A cysteine at the start of a short loop, the hallmark of the rhodanese fold, lay within the site studied here on a rhodanese domain-containing protein from Galdieria. The binder was an antibody Fv. Every structure and outcome below was computed, and none was measured.

Target: MSVEVVPPKEAQKRVQKEGWKFLDVRTTEEYNQGHPSGSRCIPYMIKEGGEMKPNSSFLSEVRKVFQPSDKILISCQSGRRSSMAAKALKEAGYSQVADVDGGFSKWCSEQLDIEK

Starting Fv: VH: DVQLVESGGGLVQPGGSRKLSCSASGFTFDLAFMHWVRQAPEKGLEWVAYIRPGGSVKYYADTVKGRFTISRDDPKNTLFLQMTSLRSEDTAMYYCVREKIIDDDHLNLFWGQGTTLTVSS VL: DIVMTQATSSVPVTPGESVSISCRSSKSLYKYNMGDQLYWFLQRPGQSPQLLIYRASTRISGVPDRFSGSGSGTAFTLTISRLEAEDVGVYYCMQAKEVPITFGAGTKLELK

Computed backbone of the complex, before any changes:
């Protein structure tokens, strides 16, 4: 199963006009400092003792909010965490998942809509 | 412990083919970005290729594009580099390299011991 | 491609001294909201490279504070204060701002 990778401008269009939901997999601390408009936060990794570790509750938290039939854009800071999260979601039965190329860094550099 | 063990090097004639393997353990291989990096004595370090989790997205240095193919077998925790149309300038130590995410999507790199490919007649 | 230049190929050193290693990039390494995507590696004789510094100036856990990174944009410096014999080897800078990932040619520190 391959994961589609899309540019931030396409991702924003899909969220605004095509019914896609938006998942930010950064830490809640990163999300609260600014995030793509319309995104929800479920961290793929959490910081414990100064180290980034897998969030063992990631999939269970996703299942509470997202249905397997949902169209989901996934983003992180630069694309590493979101590529892992997207693969995990595809393997868990989420069939319509796309990863945002370049993450929030590229989103901001392209001056797309953000919220705090 | 993280281990990356490369194999498949050796002597090959120009124009020949070779497939390198990297056996991985001690981390979740199927979630890792994996790379090949090579080092020739007089050319230093050169990034060759990387492959995303899932294997659908691959990137190559221009010097190897069209001749080398990176691939992965996630059930077997194995990374591959298929090399064709080999040239003398491909002579190098080839390292299998694993990314580990540190803060804010910054990366540590963990390198294997390397396997030596020599392209010579 | 971003060209990484380490102008000095070799520096003879004596334990206890301070030494600086320069690295320049052909293009800014700044990545929006991530800082300068400049990494420093040490390859000791007979070993694989190991990461010392990421984001131009942030030490990896376990790296002694005698290693410090500085600079921004296109010009970067690794400084080793109170150099120890174990610090000899080849130092590489690397950019991870964009593909293809590229390295400097290396600067070798060797005992006089």
């Amino acid at each position: 199963m391959s994961v589609e990778v899309v540019p931030p401008k396409e991702a924003q269009k899909r969220v605004q006009k095509e019914g896609w939901k938006f998942l930010d997999v950064r830490t809640t601390e990163e999300y609260n400092q600014g995030h793509p408009s319309g995104s929800r936060c479920i961290p793929y990794m959490i910081k414990e003792g100064g180290e980034m570790k897998p969030n063992s509750s990631f999939l269970s938290e996703v299942r509470k909010v997202f249905q397997p039939s949902d169209k989901i854009l996934i983003s992180c800071q630069s694309g590493r965490r979101s590529s892992m999260a997207a693969k995990a979601l595809k393997e868990a039965g989420y069939s319509q998942v796309a990863d945002v190329d370049g993450g929030f860094s590229k989103w901001c550099s392209e001056q797309l809509d953000i919220e705090k | 412990d993280v281990q990356l063990v490369e194999s498949g090097g050796g002597l090959v004639q120009p124009g020949g083919s070779r497939k390198l393997s990297c056996s991985a353990s001690g981390f979740t291989f199927d979630l890792a970005f994996m790379h090949w990096v090579r080092q020739a004595p007089e050319k230093g370090l050169e990034w060759v290729a990387y492959i995303r989790p899932g294997g659908s997205v691959k990137y190559y240095a221009d010097t190897v594009k069209g001749r080398f193919t990176i691939s992965r077998d996630d059930p077997k925790n194995t990374l591959f580099l298929q090399m064709t149309s080999l040239r003398s300038e491909d002579t190098a130590m080839y390292y299998c390299v694993r990314e580990k995410i540190i803060d804010d999507d910054h990366l540590n790199l963990f390198w294997g011991q390397g396997t030596t490919l020599t392209v010579s007649s | 491609d971003i060209v990484m230049t380490q102008a000095t190929s070799s520096v003879p050193v004596t334990p206890g001294e301070s030494v600086s290693i320069s690295c320049r990039s052909s293009k800014s390494l700044y990545k929006y909201n991530m800082g300068d995507q400049l990494y420093w590696f040490l390859q000791r004789p007979g070993q694989s490279p190991q990461l010392l510094i990421y984001r131009a100036s942030t030490r990896i856990s376990g790296v002694p504070d005698r290693f410090s990174g500085s600079g921004s944009g296109t010009a970067f410096t690794l400084t080793i204060s109170r150099l120890e014999a174990e610090d000899v080897g080849v130092y590489y800078c690397m950019q991870a701002k964009e593909v293809p990932i590229t390295f400097g040619a290396g600067t070798k520190l060797e005992l006089k």

Numbering is sequential along each chain. Binder residues carry HC (heavy chain) or LC (light chain), and unprefixed residues are the target's. Each mutant was compared with the parent sequence, the best design up to that point.

## Mutant 1: CDR-H3 and CDR-L1

With HC p.Ile102Gly + HC p.Leu107Trp + LC p.Met34Gln, predicted affinity fell steeply. In the parent sequence, HC Ile102 grazed Met52, HC Leu107 rested against Arg80, and LC Met34 lay on Gln77 and Ser78. The mutant gave no reliable complex, and no single substitution could be blamed.

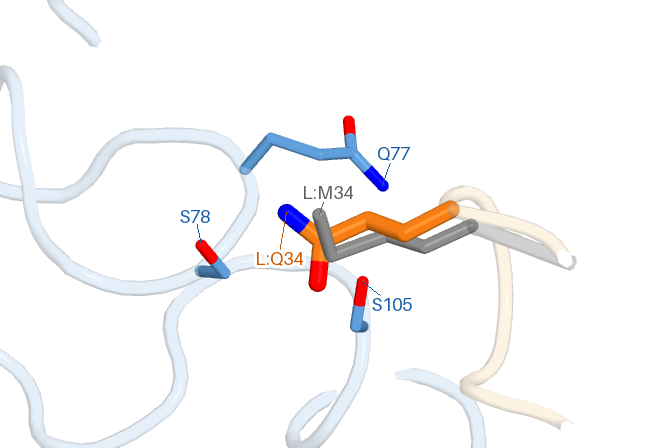
LC p.Met34Gln overlaid on the parent pose near Gln77, Ser78 and Ser105, with the old side chain gray, the new orange and target residues blue. The close-ups each come from a single predicted structure, whose polar contacts are dashed; the discussion ignores those that don't recur across predictions.

## Mutant 2: HC position 30

HC p.Asp30Trp, in CDR-H1, ranked far lower. The aspartate had formed a salt bridge and a backbone hydrogen bond with Lys87, although it sat near the like-charged Glu91. A bulky, neutral indole cannot replace that ion pair, which may explain why no dependable pose emerged.

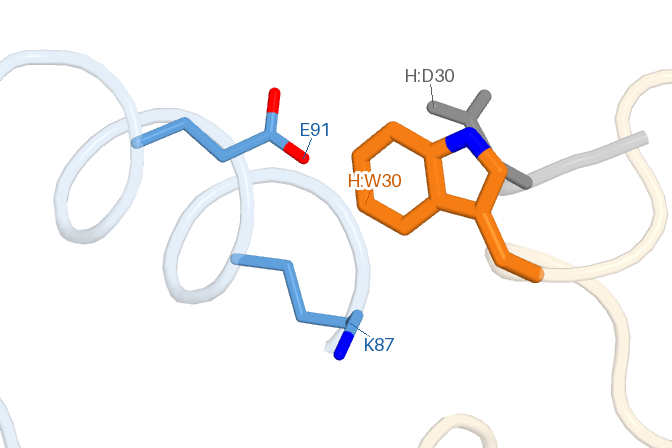
HC p.Asp30Trp with Lys87 and Glu91.

## Mutant 3: HC position 56

HC p.Ser56Trp left predicted affinity essentially unchanged. The CDR-H2 serine had touched only Ser2, whereas tryptophan also reached Val3, Lys87 and Lys90 and hydrogen-bonded to the Met1 backbone. Covering a probably mobile chain end seemed to be worth little, and the parent sequence was retained.

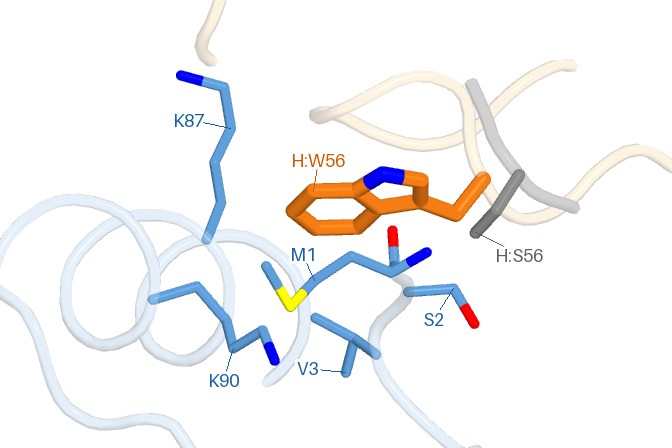
HC p.Ser56Trp with Met1, Ser2, Val3, Lys87 and Lys90.

## Mutant 4: HC position 105

HC p.Asp105Ser ranked level with the parent sequence and was not kept. This CDR-H3 aspartate had hydrogen-bonded to the backbone of Gln77, Ser78 and Arg81 and paired with the Arg81 charge, while serine made no lasting contact. Neighboring HC Asp104, however, escaped the like charge of Glu30 and bonded to the Gln77 backbone, perhaps compensating.

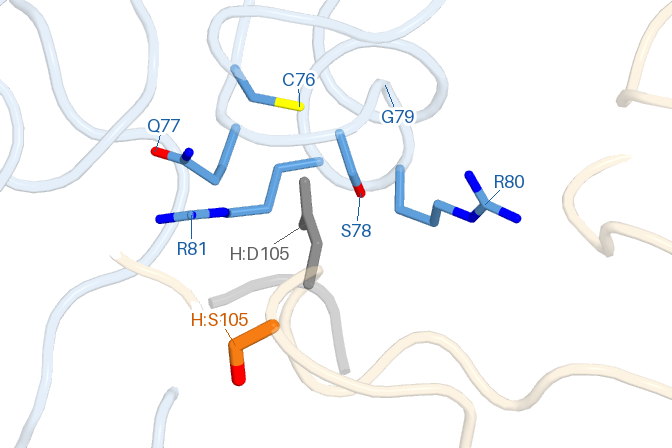
HC p.Asp105Ser with the target loop from Cys76 to Arg81.

## Mutant 5: HC position 33

HC p.Phe33Val was computed to be unfavorable. The CDR-H1 phenyl ring had lain against Arg80 and Ser83, and flat aromatic faces suit arginine side chains. Valine, apparently too short, lost hold of both.

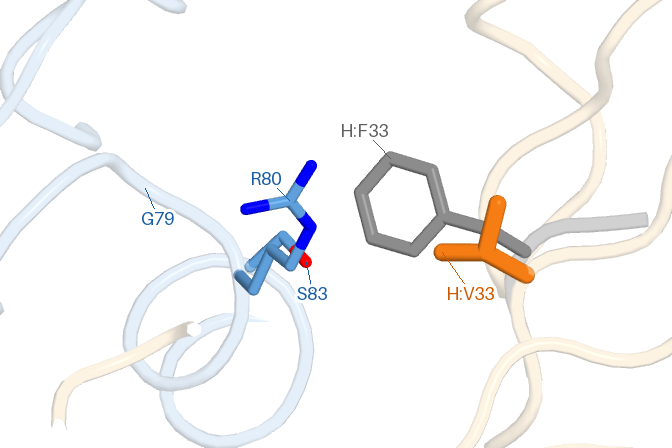
HC p.Phe33Val with Gly79, Arg80 and Ser83.

## Mutant 6: HC position 33

For HC p.Phe33Trp, the ranking hardly moved. The indole preserved the packing on Arg80 and Ser83 and added a hydrogen bond to Ser83. Together with the valine result, this suggested that a large ring mattered more than the extra bond. Phenylalanine stayed.

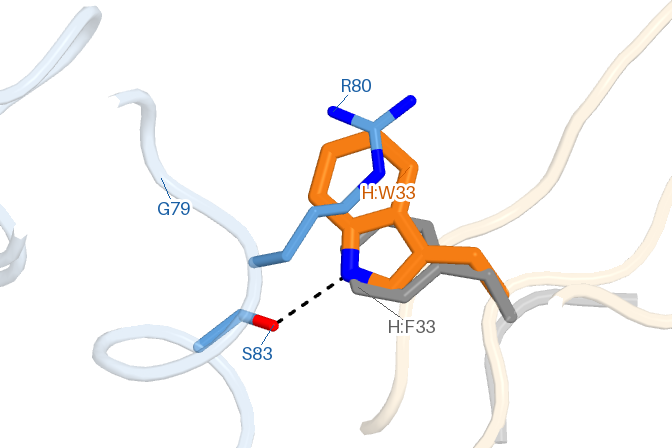
HC p.Phe33Trp with Gly79, Arg80 and Ser83.

## Mutant 7: LC position 31

Predicted affinity rose with LC p.Lys31Glu, in CDR-L1. Lysine had only brushed Ser78, but glutamate packed against Ser105 and hydrogen-bonded to it, a carboxylate being a good acceptor for a hydroxyl. LC Tyr32 meanwhile traded Ser105 and Cys108 for Gln33, so loop rearrangement may have contributed. This mutant became the parent sequence.

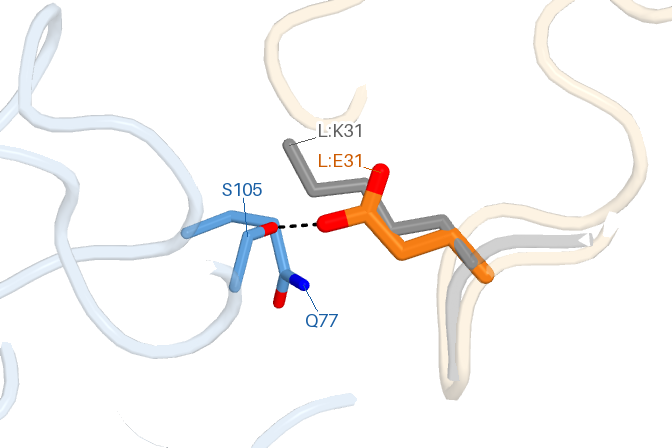
LC p.Lys31Glu with Gln77 and Ser105, the old binder overlaid on the new pose.

## Mutant 8: LC position 33

LC p.Asn33Gly was computed to be neutral and was not adopted. The asparagine's hydrogen bond to the Gly34 backbone disappeared, and glycine merely skimmed Gln77. That bond was evidently dispensable, perhaps because water could replace it.

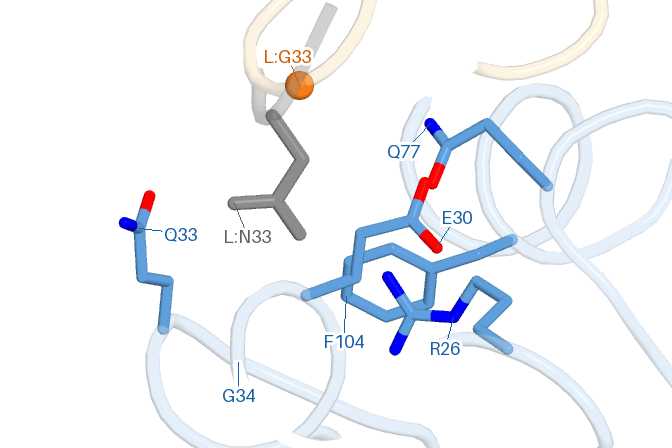
LC p.Asn33Gly with Glu30, Gln33, Gly34, Gln77 and nearby target residues.

## Mutant 9: CDR-H3 and CDR-L1

HC p.Asp103Asn + LC p.Tyr32Ile + LC p.Met34Tyr ranked higher, and all three were carried forward. HC Asn103 gave up the aspartate's salt bridge to Lys47 and most of its contact with Met52. LC Ile32 did not sustain the tyrosine's contacts with Gln33, Gln77 and Phe104, while LC Tyr34 lay on Gln77 as methionine had. Elsewhere, HC Asp105 and LC Asn33 gained hydrogen bonds to the Gln77 and Gln33 backbones, respectively. These exchanges neither clearly explained the gain nor singled out one substitution.

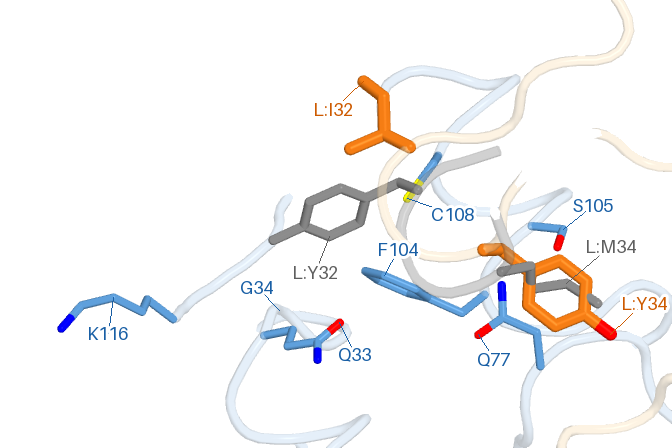
LC p.Tyr32Ile + LC p.Met34Tyr with Gln33, Gln77, Phe104 and nearby target residues.

## Mutant 10: HC position 30

HC p.Asp30Asn lowered predicted affinity. The salt bridge to Lys87 dwindled to a glancing contact. Because asparagine nearly matches aspartate in shape, this pointed to the charge itself, in agreement with the tryptophan result.

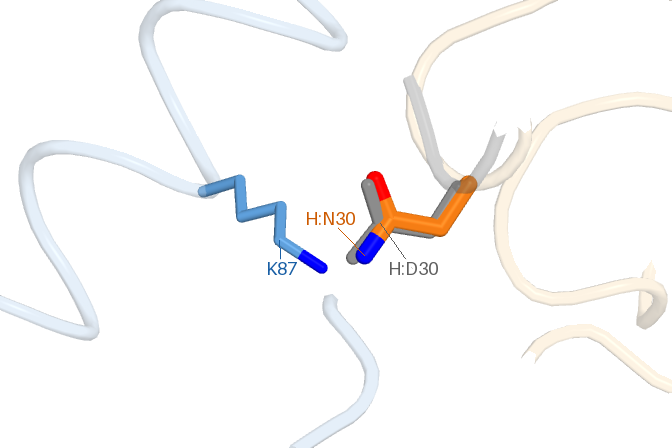
HC p.Asp30Asn with Lys87.

## Mutant 11: HC position 106

HC p.His106Met was computed to be favorable and gave the next parent sequence. Histidine had made no persistent contact, and methionine only grazed Arg80, so the benefit was probably indirect, through the shape of CDR-H3. HC Asp104 moved away from Glu30, settled against Cys76 and bonded to the Gln77 backbone, which HC Asp105 released. HC Ile101 also gained hydrophobic contact with Met84.

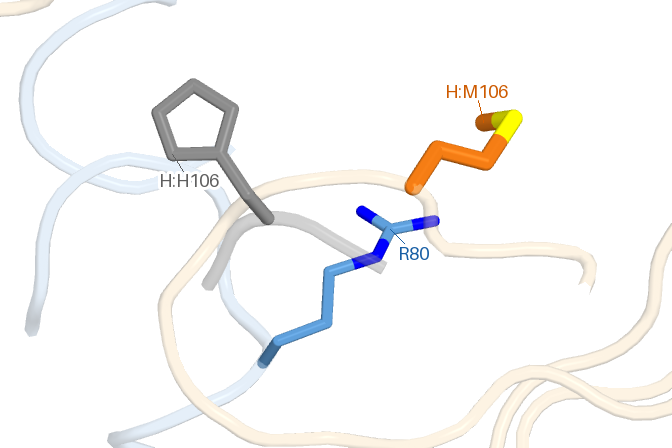
HC p.His106Met with Arg80, the old binder overlaid on the new pose.

## Mutant 12: CDR-H1 and CDR-L1

HC p.Leu31Trp + LC p.Glu31Asn + LC p.Tyr34Gln ranked much lower. HC Trp31 kept the leucine's contact with Lys87 and added Met1, but LC Asn31 lost Ser105, and LC Gln34 barely reached Glu30 and Gln77, where tyrosine had packed. The pose shifted, breaking the HC Asp30 salt bridge and drawing HC Asp104 off Cys76. Any of the three could have been responsible.

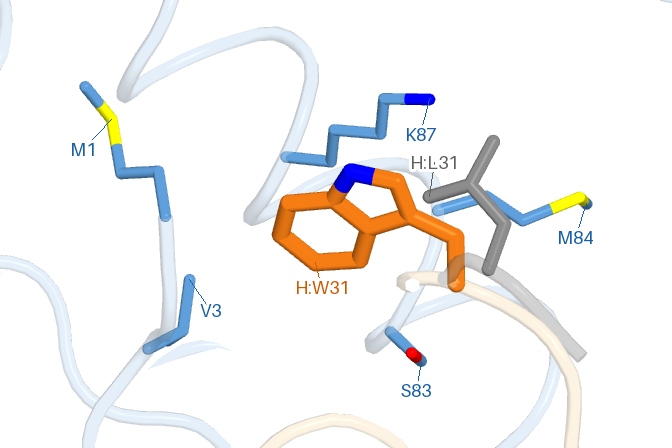
HC p.Leu31Trp with Met1, Val3, Ser83, Met84 and Lys87.

## Mutant 13: HC position 102

A large fall in predicted affinity followed HC p.Ile102Met. Isoleucine had only lightly touched Met45 and Met52, and methionine held neither. More tellingly, HC Asp104 lost Cys76 and the Gln77 backbone, HC Asp105 engaged Ser78 and Arg81, and HC Phe33 left Ser83. The β-branched isoleucine may have braced CDR-H3 in a way that flexible methionine could not.

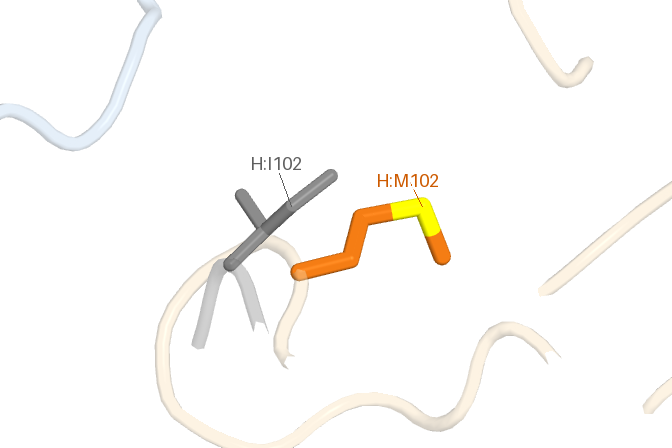
HC p.Ile102Met, the old binder overlaid on the new pose, with no target residue near enough to draw.

## Mutant 14: CDR-H3 and CDR-L1

HC p.Ile102Leu + HC p.Asp104Glu + LC p.Ile32Val was computed to be strongly unfavorable. HC Asp104 had nestled in the target loop, bonding to the backbone of Gln77, Ser78, Gly79 and Arg81 and forming a salt bridge with Arg81. The longer glutamate paired with Lys47 instead. HC Leu102 just brushed Met52, and LC Val32 lacked the contacts that isoleucine had by then made with Gln77, Phe104 and Cys108. Losing the aspartate's network was a plausible cause, although the substitutions were not separated.

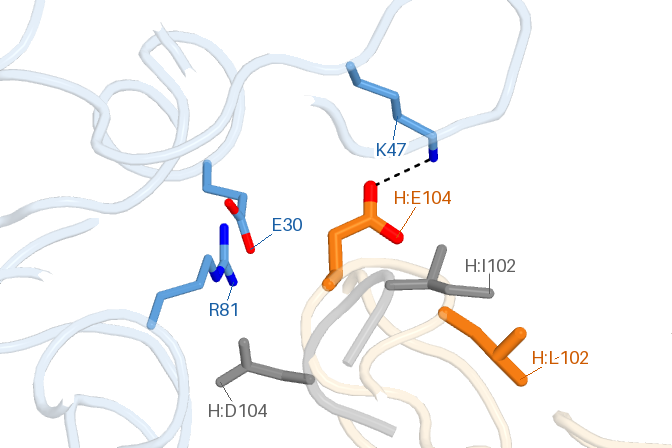
HC p.Ile102Leu + HC p.Asp104Glu with Glu30, Lys47 and Arg81, the old binder overlaid on the new pose.

## Mutant 15: CDR-H2

Predicted affinity dropped sharply for HC p.Arg52Tyr + HC p.Gly54Asn + HC p.Tyr59Asn, and no credible complex was obtained. HC Arg52 had formed salt bridges with Asp99 and Asp101, bonded to the Gly79 backbone and lain against Val5. HC Tyr59 had hydrogen-bonded to Asp101, while HC Gly54 had no stable partner. Removing the positive charge from this acidic patch probably hurt, but was not tested alone.

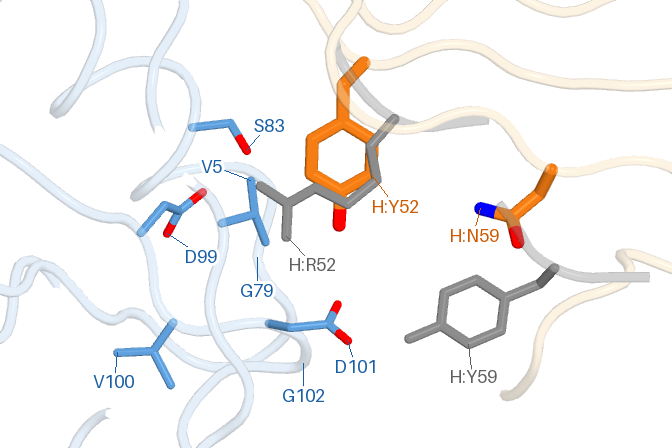
HC p.Arg52Tyr + HC p.Tyr59Asn with Val5, Gly79, Asp99, Asp101 and nearby target residues.

## What the predictions favored

The best design was mutant 11, carrying HC p.Asp103Asn + HC p.His106Met + LC p.Lys31Glu + LC p.Tyr32Ile + LC p.Met34Tyr. It ranked far above the starting Fv, with a confidently modelled interface.

Final Fv: VH: DVQLVESGGGLVQPGGSRKLSCSASGFTFDLAFMHWVRQAPEKGLEWVAYIRPGGSVKYYADTVKGRFTISRDDPKNTLFLQMTSLRSEDTAMYYCVREKIINDDMLNLFWGQGTTLTVSS VL: DIVMTQATSSVPVTPGESVSISCRSSKSLYEINYGDQLYWFLQRPGQSPQLLIYRASTRISGVPDRFSGSGSGTAFTLTISRLEAEDVGVYYCMQAKEVPITFGAGTKLELK

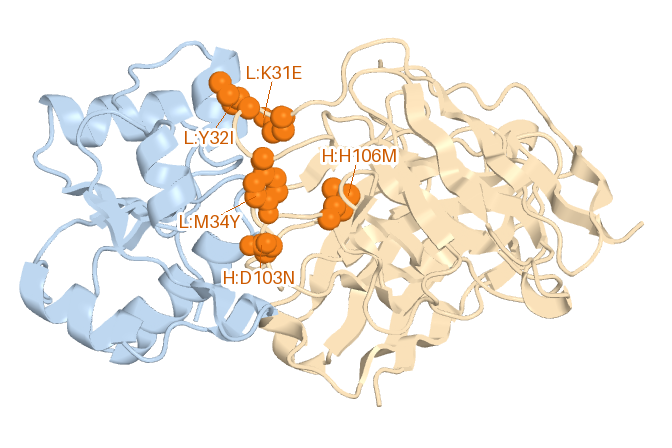
The final complex, with the target pale blue, the binder pale orange and side chains that differ from the start as orange spheres.

The predictions favored a short carboxylate, HC Asp104, seated in the loop from Cys76 to Arg81. Around it, they favored complementary charges: HC Asp30 at Lys87, HC Glu99 at Arg80, and HC Arg52 at Asp99 and Asp101, although only the first was tested alone. Arg80 and Ser83 suited an aromatic ring at HC position 33, and Ser105 suited an acceptor, LC Glu31. HC Ile101 covered Met84, LC Ile32 covered Phe104 and Cys108, and LC Tyr34 covered Glu30 and Gln77. HC Ile102 and HC Met106 appeared to matter through loop shape despite scant contact.

Extra bulk against the target's N-terminus brought no predicted benefit. The changes to avoid were neutralizing HC Asp30, shrinking HC Phe33, replacing HC Ile102 and, on the evidence of combined substitutions only, lengthening HC Asp104 or removing HC Arg52.